The target is a formylglycine-generating enzyme family protein from Mariprofundus sp. EBB-1.

Target sequence: MVSIPAGSFLMGSEASVDRDNKPPHTVHIAAFKMMKYEVTQALYRSVTGDNPSYFKAADLPVERVSWLDVQAFIKQLNMKTGKSFRLPSEAEWEYAARAGHADRYGWDGGVEQASLSAWFGDGSKERTHPVGQKLANDFGLHDMHGNVWEWVQDCWNNSYAGAPADGSAWTTGECSKRVIRGGSWDNDVNYLGSAYRSWFSRSSRYDTLGFRLVQE

Starting minibinder: RRLTADELFSTPVGDLTPEELADKQEIQLQAFEEQVEDLRQIEEETGGNLIPIQQHMLRASEYRVERLQ

In silico complex, binder last:
């Protein structure tokens, strides 16, 4: 876990051609802790006794987990540890991924430097990779861009009109759909932007889709 | 005895018997068939309107199914 400082940031992107990350809005984030890495297959198995992932190795991110599977995992993890882990809100996720950057990516140097920070496109060799092999961002987080898409707590809303501004999860809207962020090994760099949002059904499972956790 | 999915995927391909390789390939095929089915369900529920990430995933999953058959 790393400590993420309290702060404010502009969530969304006016410059993007996408409509679902507009209007950009200021969000106030309380301090929280976030896992340095996506949840690994080793951690997932140690809690559930199962490894649903398509790509098998202990230090790869767990994938082929639905949003519902993740909720069940969190419940078991909290019972075993006595802690209060949860999925990040979408706002917490974007704040952490930006790590103080207002531009498209959470690293310096734009597209030309993407391969130092992210597993994506041809450089991924069509698979997930062990967590933490690329550079950390300025908050000390790895793989916030690329490797696997990451579930967040929020229901899907197709704009930020009416979105929470206090860093809480948006739990109204189309709640059979849940937000995913960050992009995966199977995407080109255009899908890795800090403001890029997408969704799947909360029951969906894909070899490109995992998660990471936060705690208060 | 038959190997579990974890054993099949952690064994080097050259160490699998032909029967074990076929078992592994069937598990792979089923994984991608499930992904195609989920995306077709999303497509139906959205009135034919898959978003670009979903369109890409559908094509990639269909390609994998074709290669494994």
């Amino acid at each position: 876990m790393v400590s993420i400082p309290a702060g404010s940031f502009l969530m969304g992107s006016e410059a993007s051609v996408d409509r679902d990350n507009k209007p950009p809005h200021t969000v106030h984030i309380a301090a929280f802790k976030m896992m340095k890495y996506e949840v690994t297959q080793a951690l997932y198995r140690s809690v559930t006794g199962d490894n649903p992932s398509y790509f098998k190795a202990a230090d790869l991110p767990v994938e082929r987990v639905s949003w519902l599977d993740v909720q069940a995992f969190i419940k078991q993890l909290n019972m075993k540890t006595g802690k209060s882990f949860r999925l990040p809100s979408e706002a917490e996720w974007e704040y952490a991924a930006r790590a103080g950057h207002a531009d498209r990516y959470g690293w310096d140097g734009g597209v030309e430097q993407a391969s130092l920070s992210a597993w994506f496109g041809d450089g991924s060799k069509e698979r997930t990779h062990p967590v933490g092999q690329k550079l950390a961002n300025d908050f000390g987080l790895h793989d916030m861009h690329g490797n696997v898409w990451e579930w967040v707590q929020d229901c899907w809303n197709n704009s930020y009109a009416g979105a929470p501004a206090d860093g809480s999860a948006w739990t109204t809207g189309e709640c059979s759909k849940r937000v995913i962020r960050g992009g995966s090994w199977d995407n080109d760099v255009n899908y890795l932007g800090s403001a890029y949002r997408s969704w799947f059904s909360r029951s969906s499972r894909y070899d490109t889709l995992g998660f990471r956790l936060v705690q208060e | 005895r038959r190997l579990t999915a974890d054993e099949l995927f952690s064994t080097p391909v050259g160490d699998l018997t032909p029967e074990e390789l076929a078992d592994k390939q069937e598990i792979q095929l089923q994984a991608f068939e499930e992904q195609v089915e989920d995306l077709r369900q999303i497509e139906e529920e959205t009135g034919g309107n898959l978003i670009p990430i979903q369109q890409h995933m559908l094509r990639a999953s269909e390609y994998r199914v074709e290669r494994l058959q």

All structures here are predicted, and every binding outcome is computed from them rather than measured.

## Candidate 1: E34->A

E34, on the binder's second helix, forms a salt bridge with the target's R64. With E34->A, predicted affinity stays about level, and the starting design remains the running best. Alanine only grazes that arginine, so the salt bridge seems to contribute little.

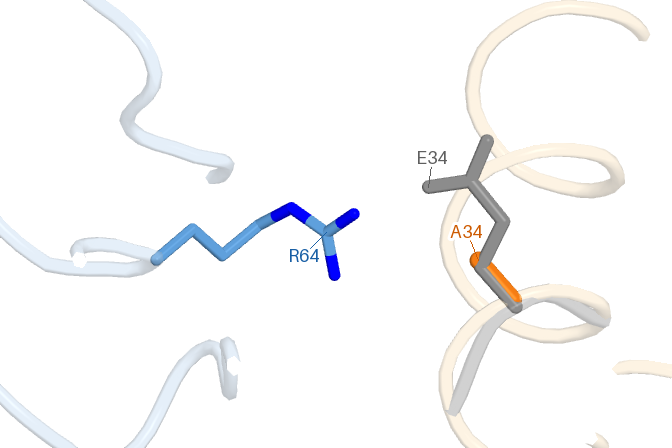
E34->A beside the target's R64, with the old side chain in gray, the new one in orange and target residues in blue. These views use one predicted model apiece and draw its polar contacts as dashes; the text follows the consensus of the predictions, so the two can differ.

## Candidate 2: F9->D and Q54->M

The binder's F9, on helix 1, rests against the target's K56. Its Q54, on helix 3, lies against the target's W199 and F200 and hydrogen-bonds to the W199 backbone.

This candidate is predicted to bind far more loosely, and is dropped. D9 gains a salt bridge to K56, but M54 keeps only the packing, having no amide for the backbone bond. The binder's I51 also leaves W199, and its H56 loses a bond to the target's D186 backbone. Either change could be responsible.

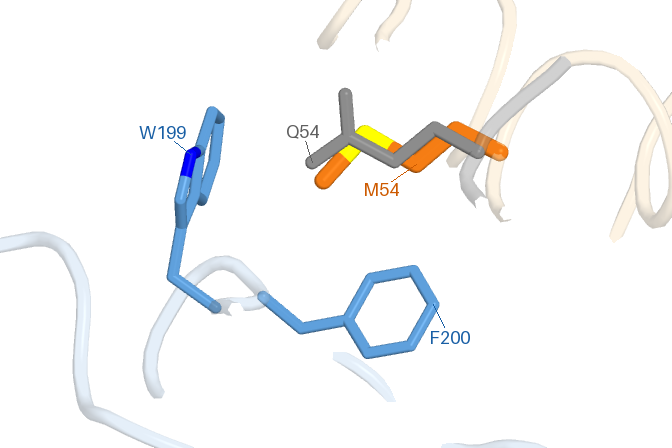
Q54->M with the target's W199 and F200.

## Candidate 3: D38->E and L39->E

These helix 2 neighbors both touch the target's Y206, and D38 hydrogen-bonds to it and to S204. The binder bearing both changes is expected to engage far less tightly than the running best, and is set aside. It has no reliable pose to inspect. A longer acid at 38 or a charge replacing leucine could each disturb the fit around the tyrosine.

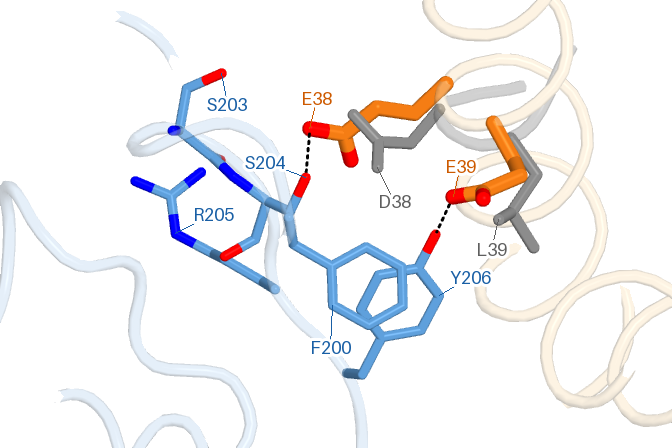
D38->E and L39->E near the target's F200, S204 and Y206.

## Candidate 4: I53->V and R64->L

On helix 3, the binder's I53 nestles among the target's W149, Y191, Y196, S198 and F200, while the binder's own R64 pairs with the target's E126. Together the changes badly hurt predicted binding, so neither is kept. The binder's placement becomes uncertain. Valine may underfill the aromatic pocket and leucine cannot form a salt bridge, but their effects can't be separated here.

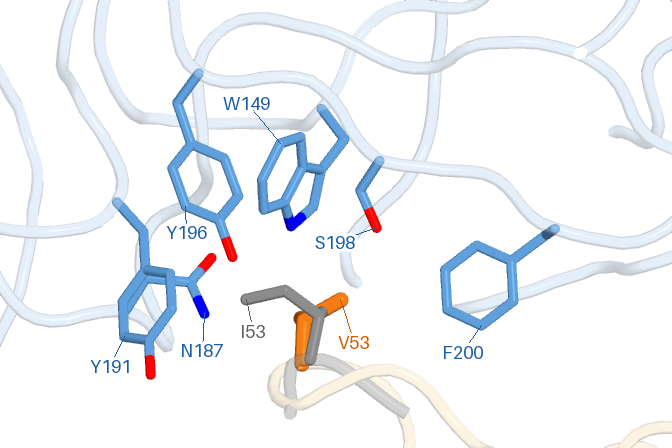
I53->V, overlaid on the earlier pose, among the target's W149, Y191, Y196 and F200.

## Candidate 5: I51->T

The binder's I51 sits in the loop before helix 3, against the target's W199. For the I51->T variant, computed affinity is about the same, and the running best stands. Threonine only brushes S198 and W199, while the binder's P52 settles onto the target's Y191. That new contact may offset the lost one.

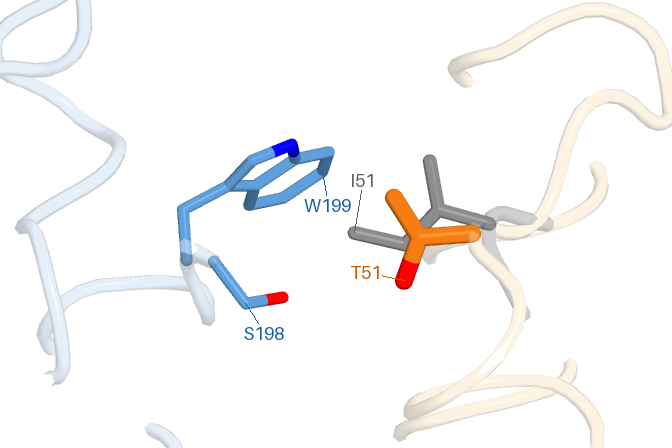
I51->T beside the target's S198 and W199.

## Candidate 6: R64->M

This change alone replaces the binder arginine that pairs with the target's E126. Binding is likely far looser, and the candidate is discarded. No dependable pose emerges. Methionine is long and flexible but uncharged, which suggests that the positive charge matters here and fits the earlier result with leucine.

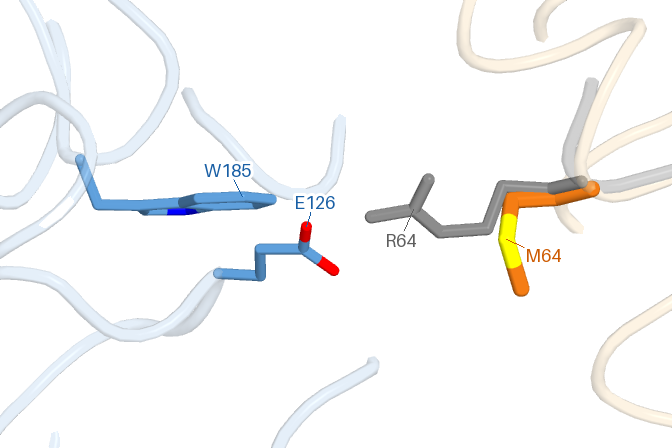
The binder's R64->M, overlaid on the earlier pose, near the target's E126 and W185.

## Candidate 7: L39->A and Q54->L

The binder's L39 leans on the target's Y206, and its Q54 packs against W199 and F200 while bonding to the W199 backbone. The binder bearing this pair is predicted to hold the target far less tightly, so both changes are left behind. Its position is unresolved. Alanine offers less hydrophobic surface and leucine's side chain cannot hydrogen-bond, so either could explain the drop.

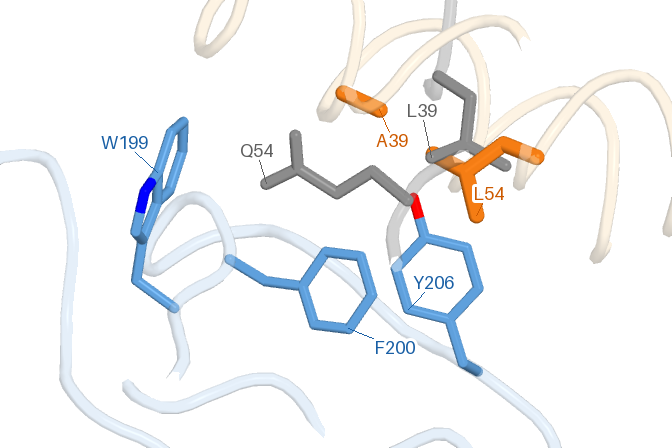
Q54->L and L39->A, overlaid on the earlier pose, with the target's W199, F200 and Y206.

## Candidate 8: A31->I

A31, on the binder's helix 2, meets the target's R64 through a backbone hydrogen bond. A31->I helps predicted binding, and this candidate becomes the running best.

Isoleucine packs against the target's Y54 and R64, probably filling space that alanine left open between an aromatic ring and a long side chain. The binder's I51 also gains contact with S198. The improvement comes even though the binder's Q35 loses its hydrogen bonds to the target's R64 and D207 backbone.

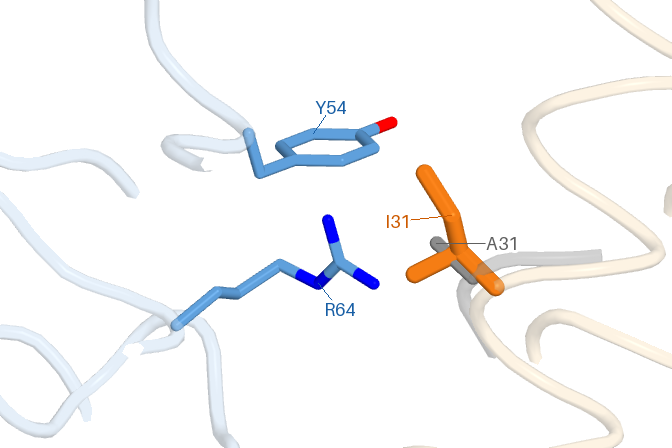
A31->I with the target's Y54 and R64.

## Candidate 9: F9->Y and E45->R

In the running best, the binder's F9 touches the target's Y54 and K56, while its E45, on helix 2, just grazes S201. Predicted affinity falls for this variant, and it goes no further. The new residues keep the same partners, and the binder's Q35 regains its bond to the D207 backbone. These contacts don't explain the decline.

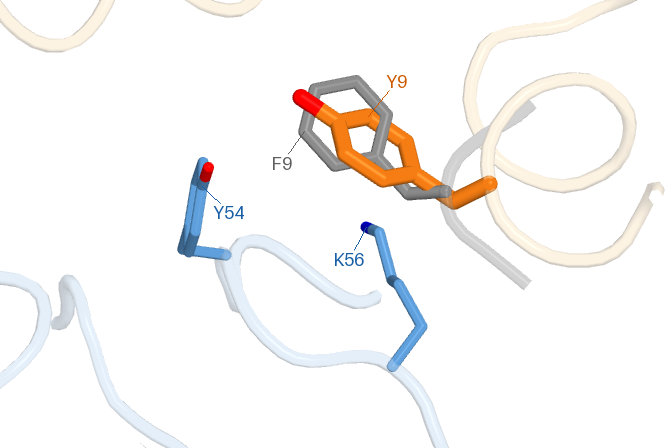
F9->Y beside the target's Y54 and K56.

## Candidate 10: E34->D and Q54->R

The binder's E34 pairs with the target's R64, and its Q54 lies along W199 and F200. This candidate is likely a far looser binder than the running best, and is not kept.

D34 makes no stable contact. R54 retains the W199 backbone bond and adds one to the target's S198. Nearby, the binder's I42 and M57 gain contact with F200, but I51 and I53 lose S198, and I51 also loses W199. Since alanine was tolerated at 34, crowding by the arginine is a plausible cause, though unproven.

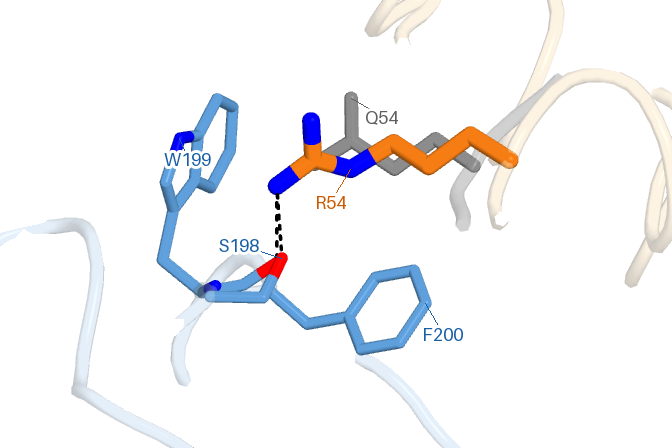
Q54->R with the target's S198, W199 and F200.

## Candidate 11: I53->G

The binder's I53 now contacts the target's W149, Y191, S198 and F200. With I53->G, the binder is expected to engage less tightly, so isoleucine stays. Glycine makes only faint contact with Y191 and Y196, and the binder's I51 slips off W199. Removing the side chain probably empties the pocket and may also loosen the start of helix 3.

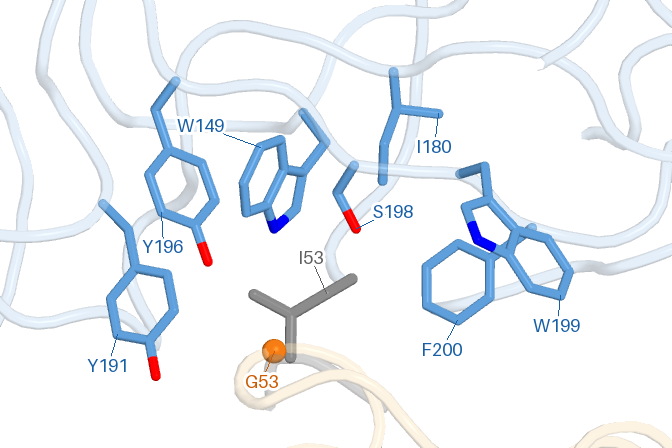
I53->G amid the target's W149, Y191, Y196 and F200.

## Candidate 12: D6->E and Q28->N

The binder's D6, on helix 1, forms salt bridges with the target's R45 and K56. Its Q28, on helix 2, both packs against and hydrogen-bonds to the target's Y54.

The pair hurts modelled binding and is dropped. E6 keeps R45 but loses K56, while the shorter N28 keeps its hydrogen bond but loses the packing. Both changes preserve the chemistry, so side-chain length seems to matter in at least one place.

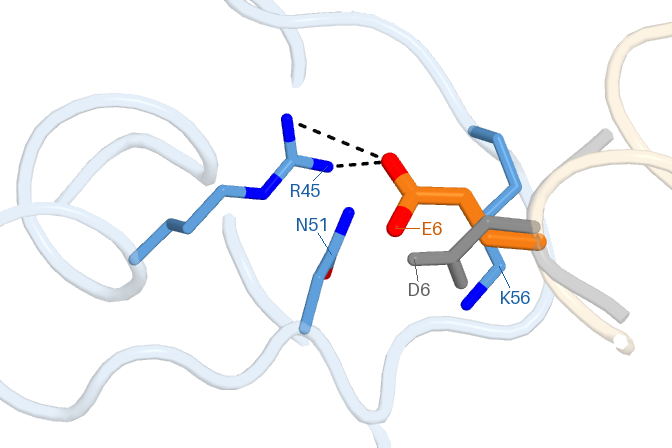
D6->E near the target's R45, N51 and K56.

## Candidate 13: D38->I and I53->F

The binder's D38 hydrogen-bonds to the target's S204 and Y206, and its I53 occupies the aromatic pocket. Predicted affinity falls sharply for this variant, leaving the running best in place. No trustworthy pose is found. Isoleucine cannot make aspartate's hydrogen bonds, and phenylalanine may be too bulky for the pocket, but neither change is tested alone.

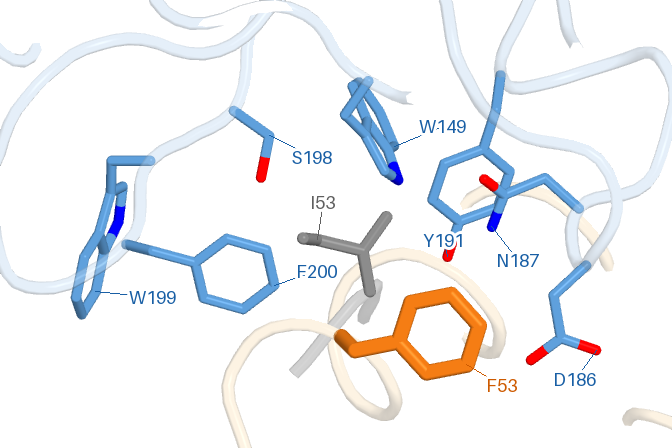
I53->F among the target's W149, Y191, W199 and F200.

## Candidate 14: D38->E

This time the binder's acid against the target's S204 and Y206 is lengthened on its own. The result is likely a far looser binder, so aspartate stays.

E38 still hydrogen-bonds to both residues but no longer packs against Y206, and the binder's I31 loses the target's Y54. The extra methylene may push helix 2 out of position. This change could also account for much of candidate 3's drop.

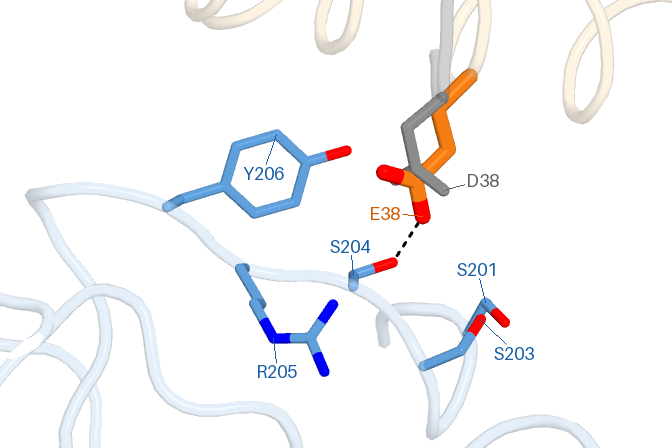
D38->E beside the target's S204, R205 and Y206.

## Candidate 15: F9->L and I51->T

The binder's F9 rests on the target's Y54 and K56, and its I51 on S198 and W199. The binder bearing both changes is predicted to engage more tightly, and becomes the running best.

L9 keeps phenylalanine's partners, and T51 trades packing for a hydrogen bond to S198. The binder's D6 and S10 now pack against K56, and its Q35 bonds to the D207 backbone again, though I53 loses F200. The smaller leucine may let helix 1 settle closer. I51->T alone made little difference on the starting design, but F9->L is never tested alone, so the credit belongs to the pair.

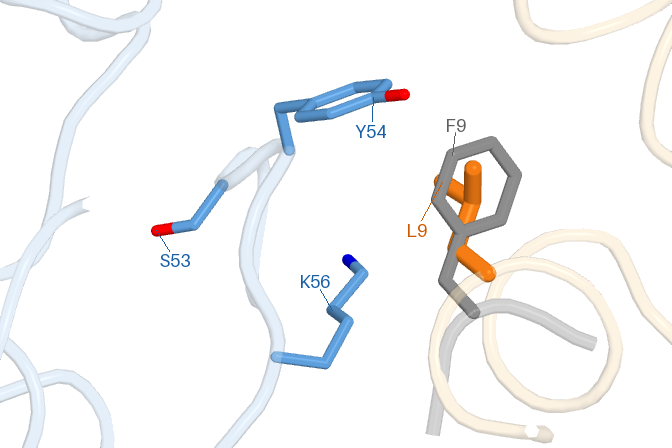
F9->L with the target's S53, Y54 and K56.

## What this target wants

The best design overall carries F9->L, A31->I and I51->T. It has a confidently modelled interface and is predicted to bind far better than the start.

Final sequence: RRLTADELLSTPVGDLTPEELADKQEIQLQIFEEQVEDLRQIEEETGGNLTPIQQHMLRASEYRVERLQ

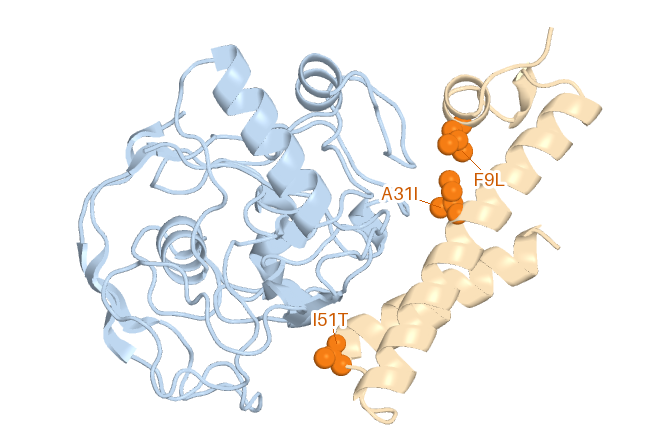
The final complex, with the target in pale blue, the binder in pale orange and the changed side chains as orange spheres.

Around the target's Y54, K56 and R64, the predictions favor snug aliphatic packing: isoleucine at binder position 31 and leucine at 9, the latter alongside a loop threonine at 51 that bonds to S198. The binder's D6 and Q28 are best retained, whereas its E34 salt bridge looks dispensable.

Against the target's S204 and Y206, they favor a short aspartate at binder position 38. The aromatic pocket around W149 and Y191 suits isoleucine at 53. Binder position 64 appears to need a positive charge, with its arginine meeting the target's E126 at the start and D207 in the final design. L39 on Y206 and Q54 on W199 and F200 are also worth keeping, though they were only changed in pairs.

The predictions weigh most clearly against lengthening the binder's D38, removing the side chain at 53 or neutralizing its R64.